# Substitutions in a minibinder against a Spongiibacter CULT domain protein

The target is a CULT domain-containing protein from Spongiibacter.

Target sequence: MSDTPVDPALSKWLETLDEGDEHYLYCQQCAAAITRENARQEINGQHRHRFINPAAVVYEVCCFASAPGVDISGEATREHSWFPAHSWQYAHCIDCASHLGWYFERDGQQAFFALIDARITSH

Starting minibinder: QSEFEKLKEELLYSPQIYKLSDFSSEELELRKRVLRDALKEGEIDEEQFEEAMELIEEALEAKQ

Predicted complex (target, then binder):
Amino acid sequence: MSDTPVDPALSKWLETLDEGDEHYLYCQQCAAAITRENARQEINGQHRHRFINPAAVVYEVCCFASAPGVDISGEATREHSWFPAHSWQYAHCIDCASHLGWYFERDGQQAFFALIDARITSH
Amino acid sequence: QSEFEKLKEELLYSPQIYKLSDFSSEELELRKRVLRDALKEGEIDEEQFEEAMELIEEALEAKQ
């Protein structure tokens, strides 16, 4: 008889949902959970982008719809942005403050994170 | 002190489009200093450093 407790079969089902194939990506520096594989998305038809910045440093970034493990900071600006018309802010690991990438947004479009591939890991 | 660190953050981590030819020799030399510090602090790896230094040196030579 189900009264106050959840049906045992439903309870087990809910447990399997929590245990699913959740593939996390972690901060390379401190192993904090940053985002999930299923948050990967394409921007301009590509998931992975290679850019060169004002210091002549090459960054290879992967785009994600969400990244709960980062802290977003800095004044938003769209000046000369890698992604046209998108403003950007810094994204750092919320636990160790390692610079992991950037948060990009544009009015009328979904925001996304561009995370530096070498600074996140599946292991 | 804090001015160099702010400049380093702006240059090293800006996701902005640029042309090295638009920078003066003084600005290019400053970028080399930023890169040396970033490598020393582990903010970039050796491959990133060497590639960036080559690009900057080519731009400096073009200004002779």
């Amino acid at each position: 008889m189900s009264d106050t407790p959840v049906d045992p079969a439903l309870s087990k089902w809910l447990e399997t949902l929590d245990e699913g194939d959740e593939h996390y990506l972690y901060c390379q520096q401190c192993a904090a959970a940053i985002t999930r594989e299923n948050a990967r998305q394409e921007i301009n038809g590509q998931h992975r982008h290679r850019f060169i910045n004002p210091a002549a440093v090459v960054y290879e970034v992967c785009c994600f719809a969400s990244a709960p493990g980062v802290d977003i900071s800095g004044e938003a600006t769209r000046e000369h942005s890698w992604f046209p018309a998108h403003s950007w802010q810094y994204a750092h690991c919320i636990d160790c403050a390692s610079h992991l990438g950037w948060y990009f947004e544009r009015d009328g479009q979904q925001a996304f994170f561009a995370l530096i591939d070498a600074r996140i890991t599946s292991h | 002190q804090s001015e160099f660190e702010k400049l380093k953050e702006e240059l090293l981590y800006s996701p902005q489009i640029y042309k090295l030819s638009d920078f003066s020799s003084e600005e290019l030399e400053l970028r080399k200093r930023v890169l040396r510090d970033a490598l020393k602090e582990g903010e970039i790896d050796e491959e990133q450093f060497e590639e960036a230094m080559e690009l900057i040196e080519e731009a400096l030579e073009a200004k002779q």

All structures here are models, and the effects on binding are estimated from them without experimental testing.

## Helices 2 and 3 beside target Ala55 to Val57

The first mutant, Leu35Lys in binder helix 2, is predicted to bind far more weakly than the starting design, which serves as the reference until a mutant improves on it. Leu35 only grazes target Ala55 and Val57, yet with lysine the binder cannot be placed reliably. A charge may be costly in this nonpolar spot, or the leucine may support the binder's own fold.

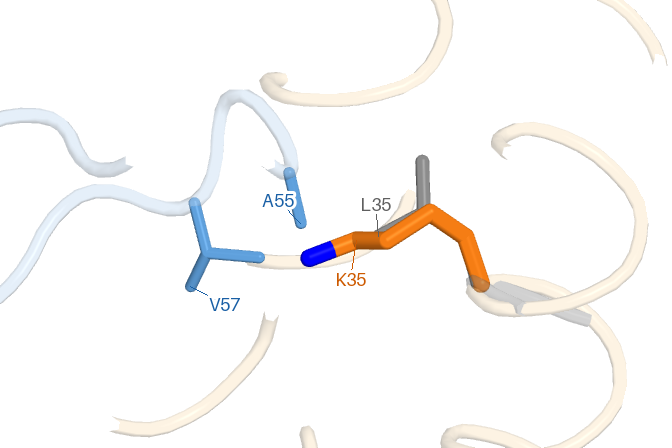
Leu35Lys laid onto the reference pose, with the old side chain in gray, the new one in orange and target Ala55 and Val57 in blue. These views use one predicted model apiece and draw its polar contacts as dashes; the text counts only contacts that most of the models share.

Ala52Glu, in helix 3, is strongly disfavored by the calculation. The alanine methyl rests against target Ala56, and the mutant has no dependable binding mode. Such a close approach probably leaves little room or water for a carboxylate.

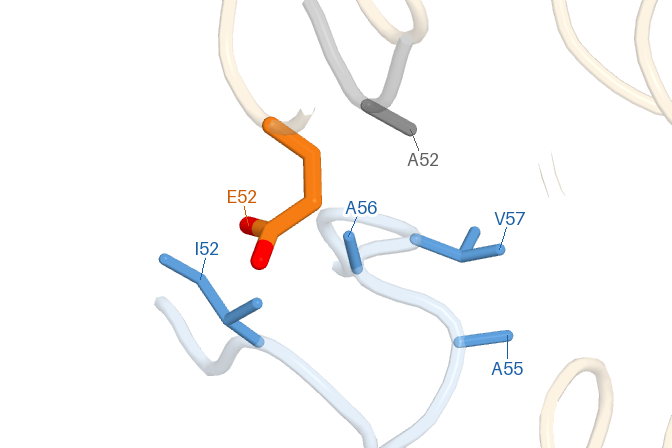
Ala52Glu with target Ile52, Ala55, Ala56 and Val57.

## The binder loop at the target's aromatic cluster

Pro15Leu, in the loop after helix 1, is far inferior by the score. The proline nestles among target Trp82, Trp88, Trp102 and Phe104 and shares a backbone hydrogen bond with Trp82. With leucine the pose becomes uncertain, suggesting that a hydrophobic side chain alone cannot replace the compact, rigid ring.

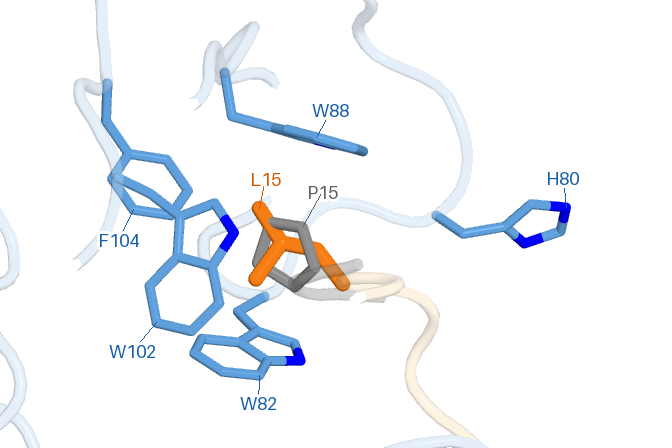
Pro15Leu with target His80, Trp82, Trp88, Trp102 and Phe104.

Pro15His is predicted to be very harmful. Histidine can in principle stack with aromatic rings, but no reliable arrangement replaces the proline's contacts. It is larger and more polar, and it lacks proline's backbone restraint, any of which could matter.

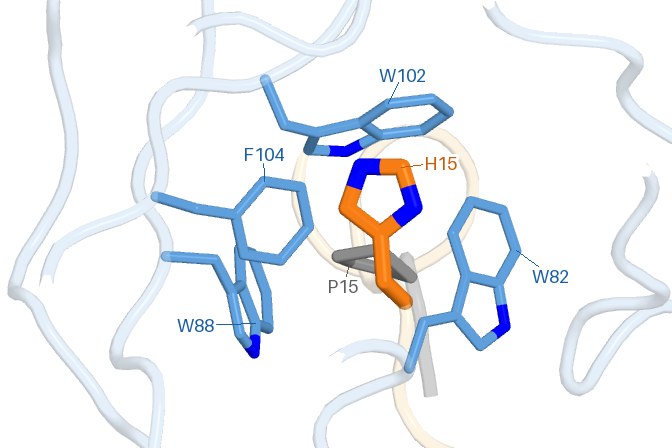
Pro15His laid onto the reference pose, with target Trp82, Trp88, Trp102 and Phe104.

## The helices around target Asn53 to Tyr59

Arg31Trp, in helix 2, is computed to be highly unfavorable. Arg31 donates a hydrogen bond to the backbone of target Pro54, and so does the tryptophan, so the contacts do not explain the drop. The lost charge or the bulk of the indole may be responsible.

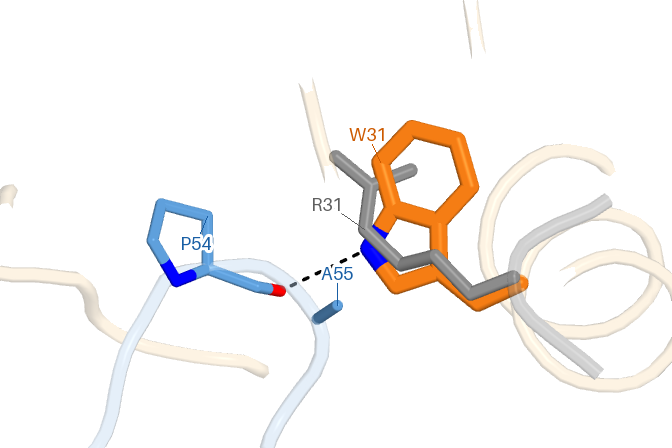
Arg31Trp with target Pro54 and Ala55.

With Ala52Leu, the binder is predicted to bind much more weakly. The close fit against target Ala56 again gives way to an uncertain pose. Since an uncharged side chain fails as glutamate does, size is the likelier problem.

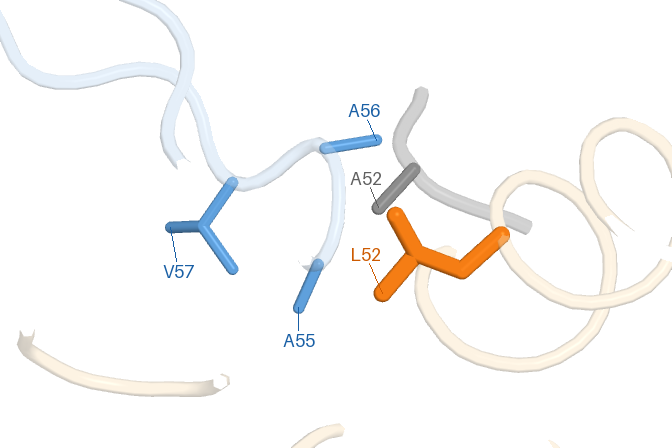
Ala52Leu with target Ala55, Ala56 and Val57.

Leu12Phe, near the end of helix 1, is heavily disfavored by the calculation. Leu12 uses its backbone to hydrogen bond with target Asn53 and Tyr59. Phenylalanine offers the same backbone groups, yet the mutant cannot be docked with confidence. Its ring perhaps disturbs the packing that holds those groups in position.

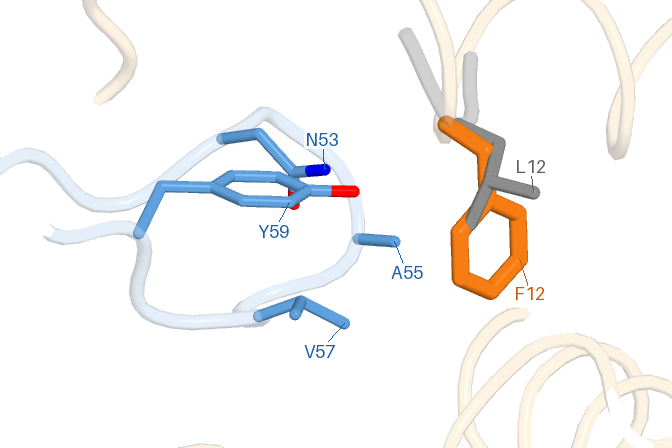
Leu12Phe with target Asn53, Ala55, Val57 and Tyr59.

## The binder loop along target Pro54 and His80

Tyr18Phe is predicted to be harmless but brings no gain, so the reference keeps tyrosine. Tyr18 lies against target Pro54, while phenylalanine also reaches target Ile52 and Asn53. Meanwhile, binder Ser14 loses its backbone hydrogen bond to that asparagine. These changes may cancel, and the hydroxyl appears dispensable.

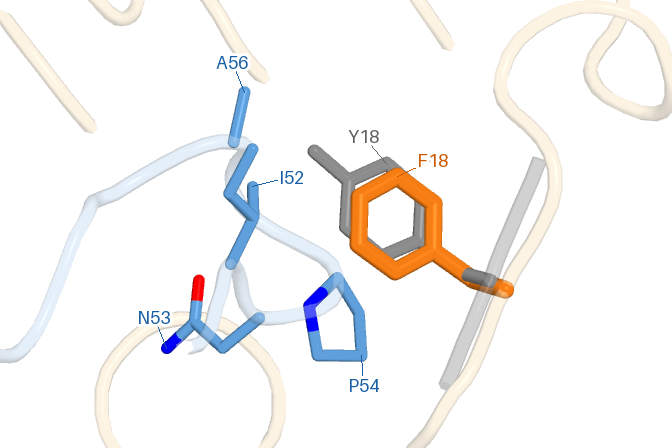
Tyr18Phe with target Ile52, Asn53, Pro54 and Ala56.

The Ile17Thr mutant is predicted to bind more tightly and becomes the reference. Threonine keeps the main-chain hydrogen bond with target His80 and gives up isoleucine's contact with target Trp82. A lost contact does not by itself explain a gain. Possibly a smaller, polar side chain is better solvated here, while its beta branch preserves the loop's shape.

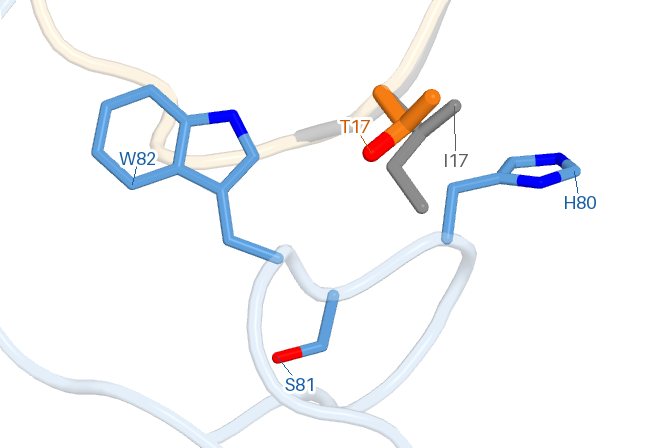
Ile17Thr with target His80, Ser81 and Trp82.

Gln16Gly is inferior by the score to this new reference. The glutamine lies against target His80 and Trp88 and hydrogen bonds to the backbone of target Glu79. Glycine loses these contacts, although it keeps a backbone bond to target Trp82 and adds one with His80. That addition apparently cannot make up for the missing side chain and a more flexible loop.

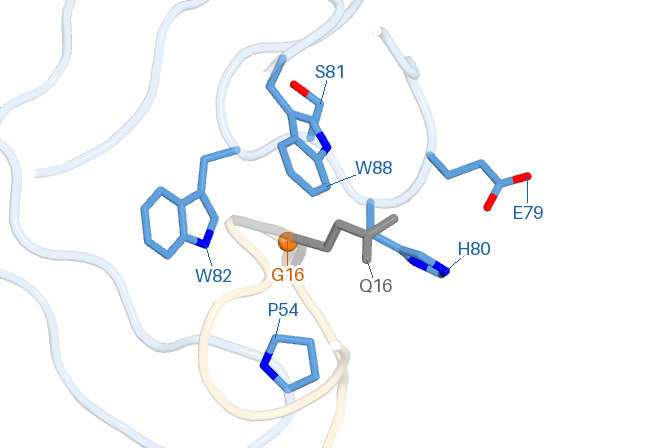
Gln16Gly with target Pro54, Glu79, His80, Ser81, Trp82 and Trp88.

## Helix 3 against the target strand

Ala52Phe is computed to be very unfavorable. In the current reference the alanine touches both target Ala56 and Val57, whereas the mutant yields no trustworthy complex. Charged, aliphatic and aromatic replacements fare alike, which points to a gap too narrow for a large side chain.

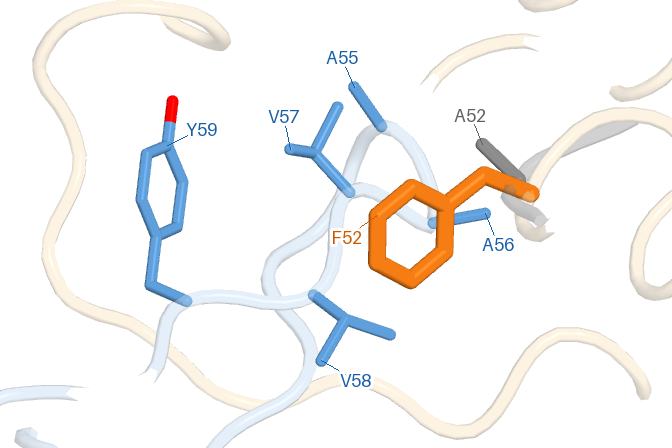
Ala52Phe laid onto the reference pose, with target Ala55, Ala56, Val57, Val58 and Tyr59.

## Binder loop positions 18 and 15

Tyr18Val is favored by the calculation and joins Thr17 in the reference. Valine retains the contact with target Pro54 and adds one with target Asn53. Binder Ser14 also trades its backbone bond to Asn53 for contact with target Trp88. A short, branched side chain may sit against this surface more comfortably than an aromatic ring.

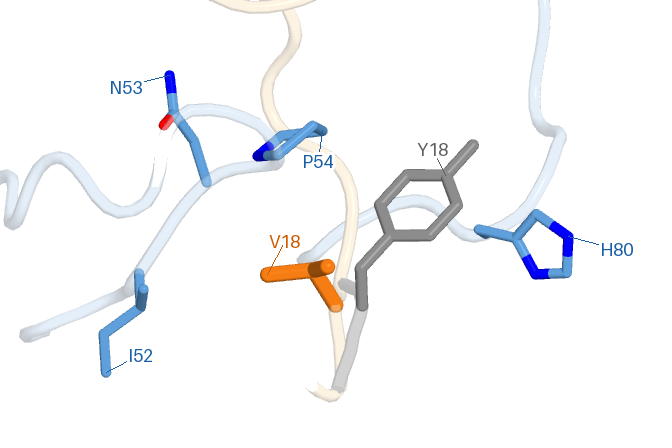
Tyr18Val with target Ile52, Asn53, Pro54 and His80.

Pro15Leu, now in the background of Thr17 and Val18, is predicted to bind far more weakly. This time the model can be interpreted: leucine touches target His80, Trp82, Trp88 and Trp102 but misses Phe104, which proline reaches. In helix 1, Leu11 loses its backbone bond to target Asn53, Leu12 loses its bond to target Tyr59, and Tyr13 leaves target His99. A new backbone bond between binder Val18 and target Ile52 does not compensate. A poor fit in the aromatic cluster seems to dislodge the neighboring helix.

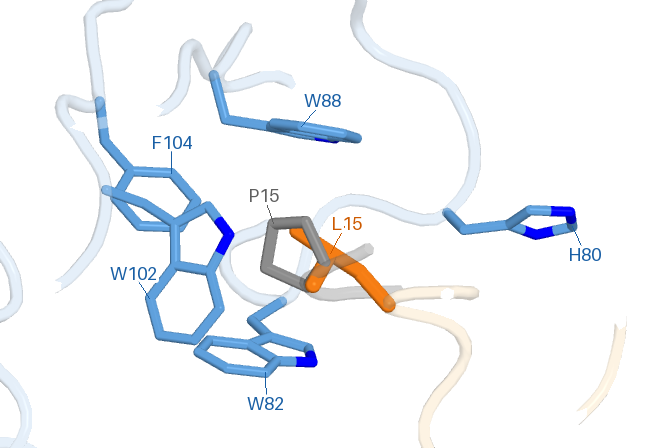
Pro15Leu alongside target His80, Trp82, Trp88, Trp102 and Phe104.

Val18Phe is predicted to be harmful, so valine stays. The ring adds target Ile52 to valine's contacts with Asn53 and Pro54. Binder Thr17 gains contact with target Trp82 and a hydrogen bond to the His80 backbone, while binder Ser14 leaves target Trp88 and recovers its bond to Asn53. The added contacts do not account for the result, but it fits the earlier pattern: phenylalanine and tyrosine behave similarly, and valine outperforms both.

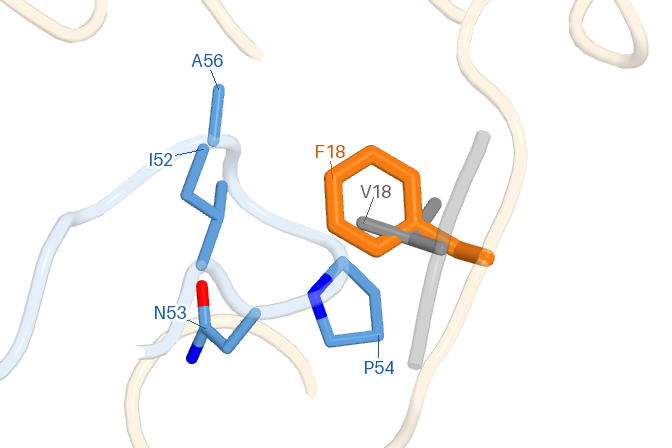
Val18Phe with target Ile52, Asn53, Pro54 and Ala56.

## The end of helix 1 at target Tyr90 and His99

Tyr13Gln is superior by the score and is carried forward. Like tyrosine, glutamine rests against target Tyr90 and His99, with its backbone bonded to target Trp102. Elsewhere, binder Ser14 regains its bond to target Asn53 and leaves Trp88, binder Leu11 loses a backbone bond with target Ala55, and binder Ala52 loses touch with target Val57. The amide may suit these polar aromatic neighbors, or the benefit may come from a subtle reseating of the binder.

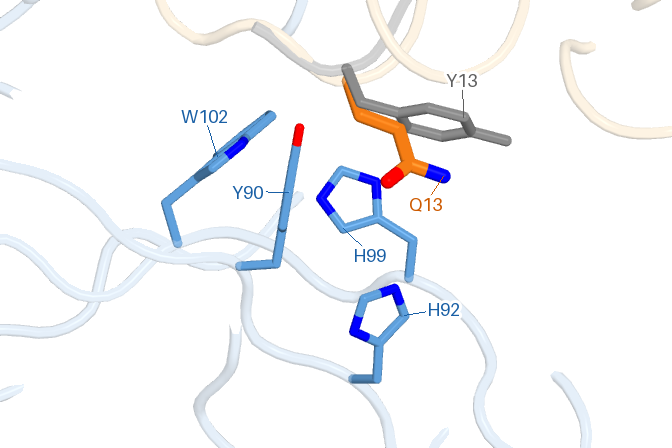
Tyr13Gln with target Tyr90, His92, His99 and Trp102.

Gln13Met is computed to be unfavorable, and glutamine is retained. Methionine has the same direct partners, but the contacts of binder Leu11, Ser14 and Ala52 revert to the pattern seen with tyrosine, including loss of the Ser14 bond to target Asn53. Because methionine and glutamine are similar in length, polarity probably matters as well as size.

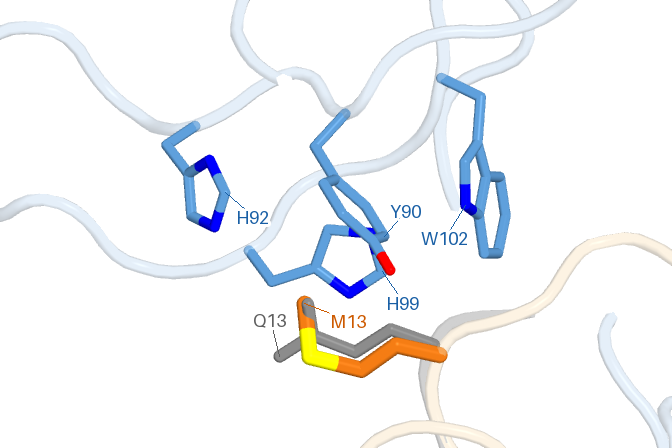
Gln13Met with target Tyr90, His92, His99 and Trp102.

## Helix 2 at target Pro54

The Arg31Gly mutant is predicted to bind more weakly and is not kept. Glycine loses the hydrogen bond to the backbone of target Pro54 and makes no lasting contact of its own, although binder Leu55 gains one with target Ala56. The missing bond and glycine's low helix propensity could both contribute. Since tryptophan keeps the bond and still fares poorly, arginine likely offers something more, such as its charge or flexible reach.

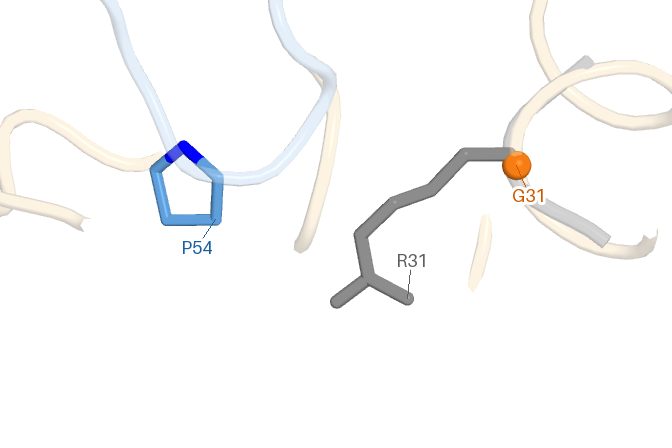
Arg31Gly with target Pro54.

## The interface as a whole

The best design combines Tyr13Gln, Ile17Thr and Tyr18Val. It is predicted to bind far more tightly than the starting design, and its interface is modeled with confidence.

Final sequence: QSEFEKLKEELLQSPQTVKLSDFSSEELELRKRVLRDALKEGEIDEEQFEEAMELIEEALEAKQ

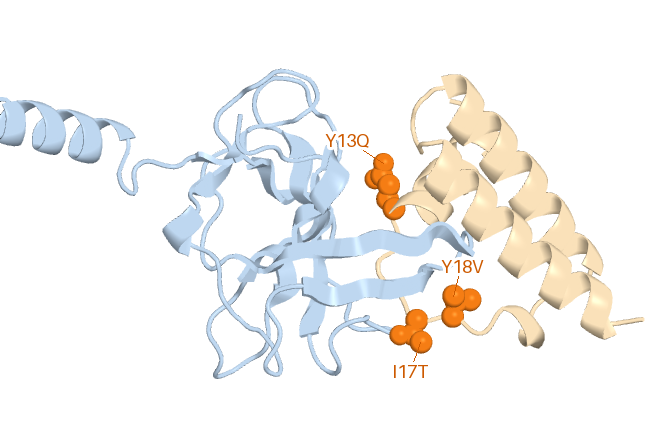
The final complex, with the target in pale blue, the binder in pale orange and the side chains that differ from the start as orange spheres.

The predictions favor a binder that sets Pro15 among target Trp82, Trp88, Trp102 and Phe104. Around that anchor, the backbone of binder residues 11 to 17 hydrogen bonds with target Asn53, Tyr59, His80, Trp82 and Trp102. The preferred side chains nearby are modest in size: leucine at 12, glutamine at 13 and 16, threonine at 17 and valine at 18.

On helices 2 and 3, the predictions favor Arg31 reaching the backbone of target Pro54, a nonpolar Leu35, and a small Ala52 against target Ala56. The final model also has a salt bridge from binder Glu51 to target Arg50, though no mutant tests its value.

The calculations argue against replacing Pro15, putting a large side chain at 52 or placing lysine at 35. They also disfavor glycine at 16 or 31 and the aromatic residues tried at 12, 13, 18 and 31. Against this target, they tend to reward side chains that fit the available space over those that simply touch more of it.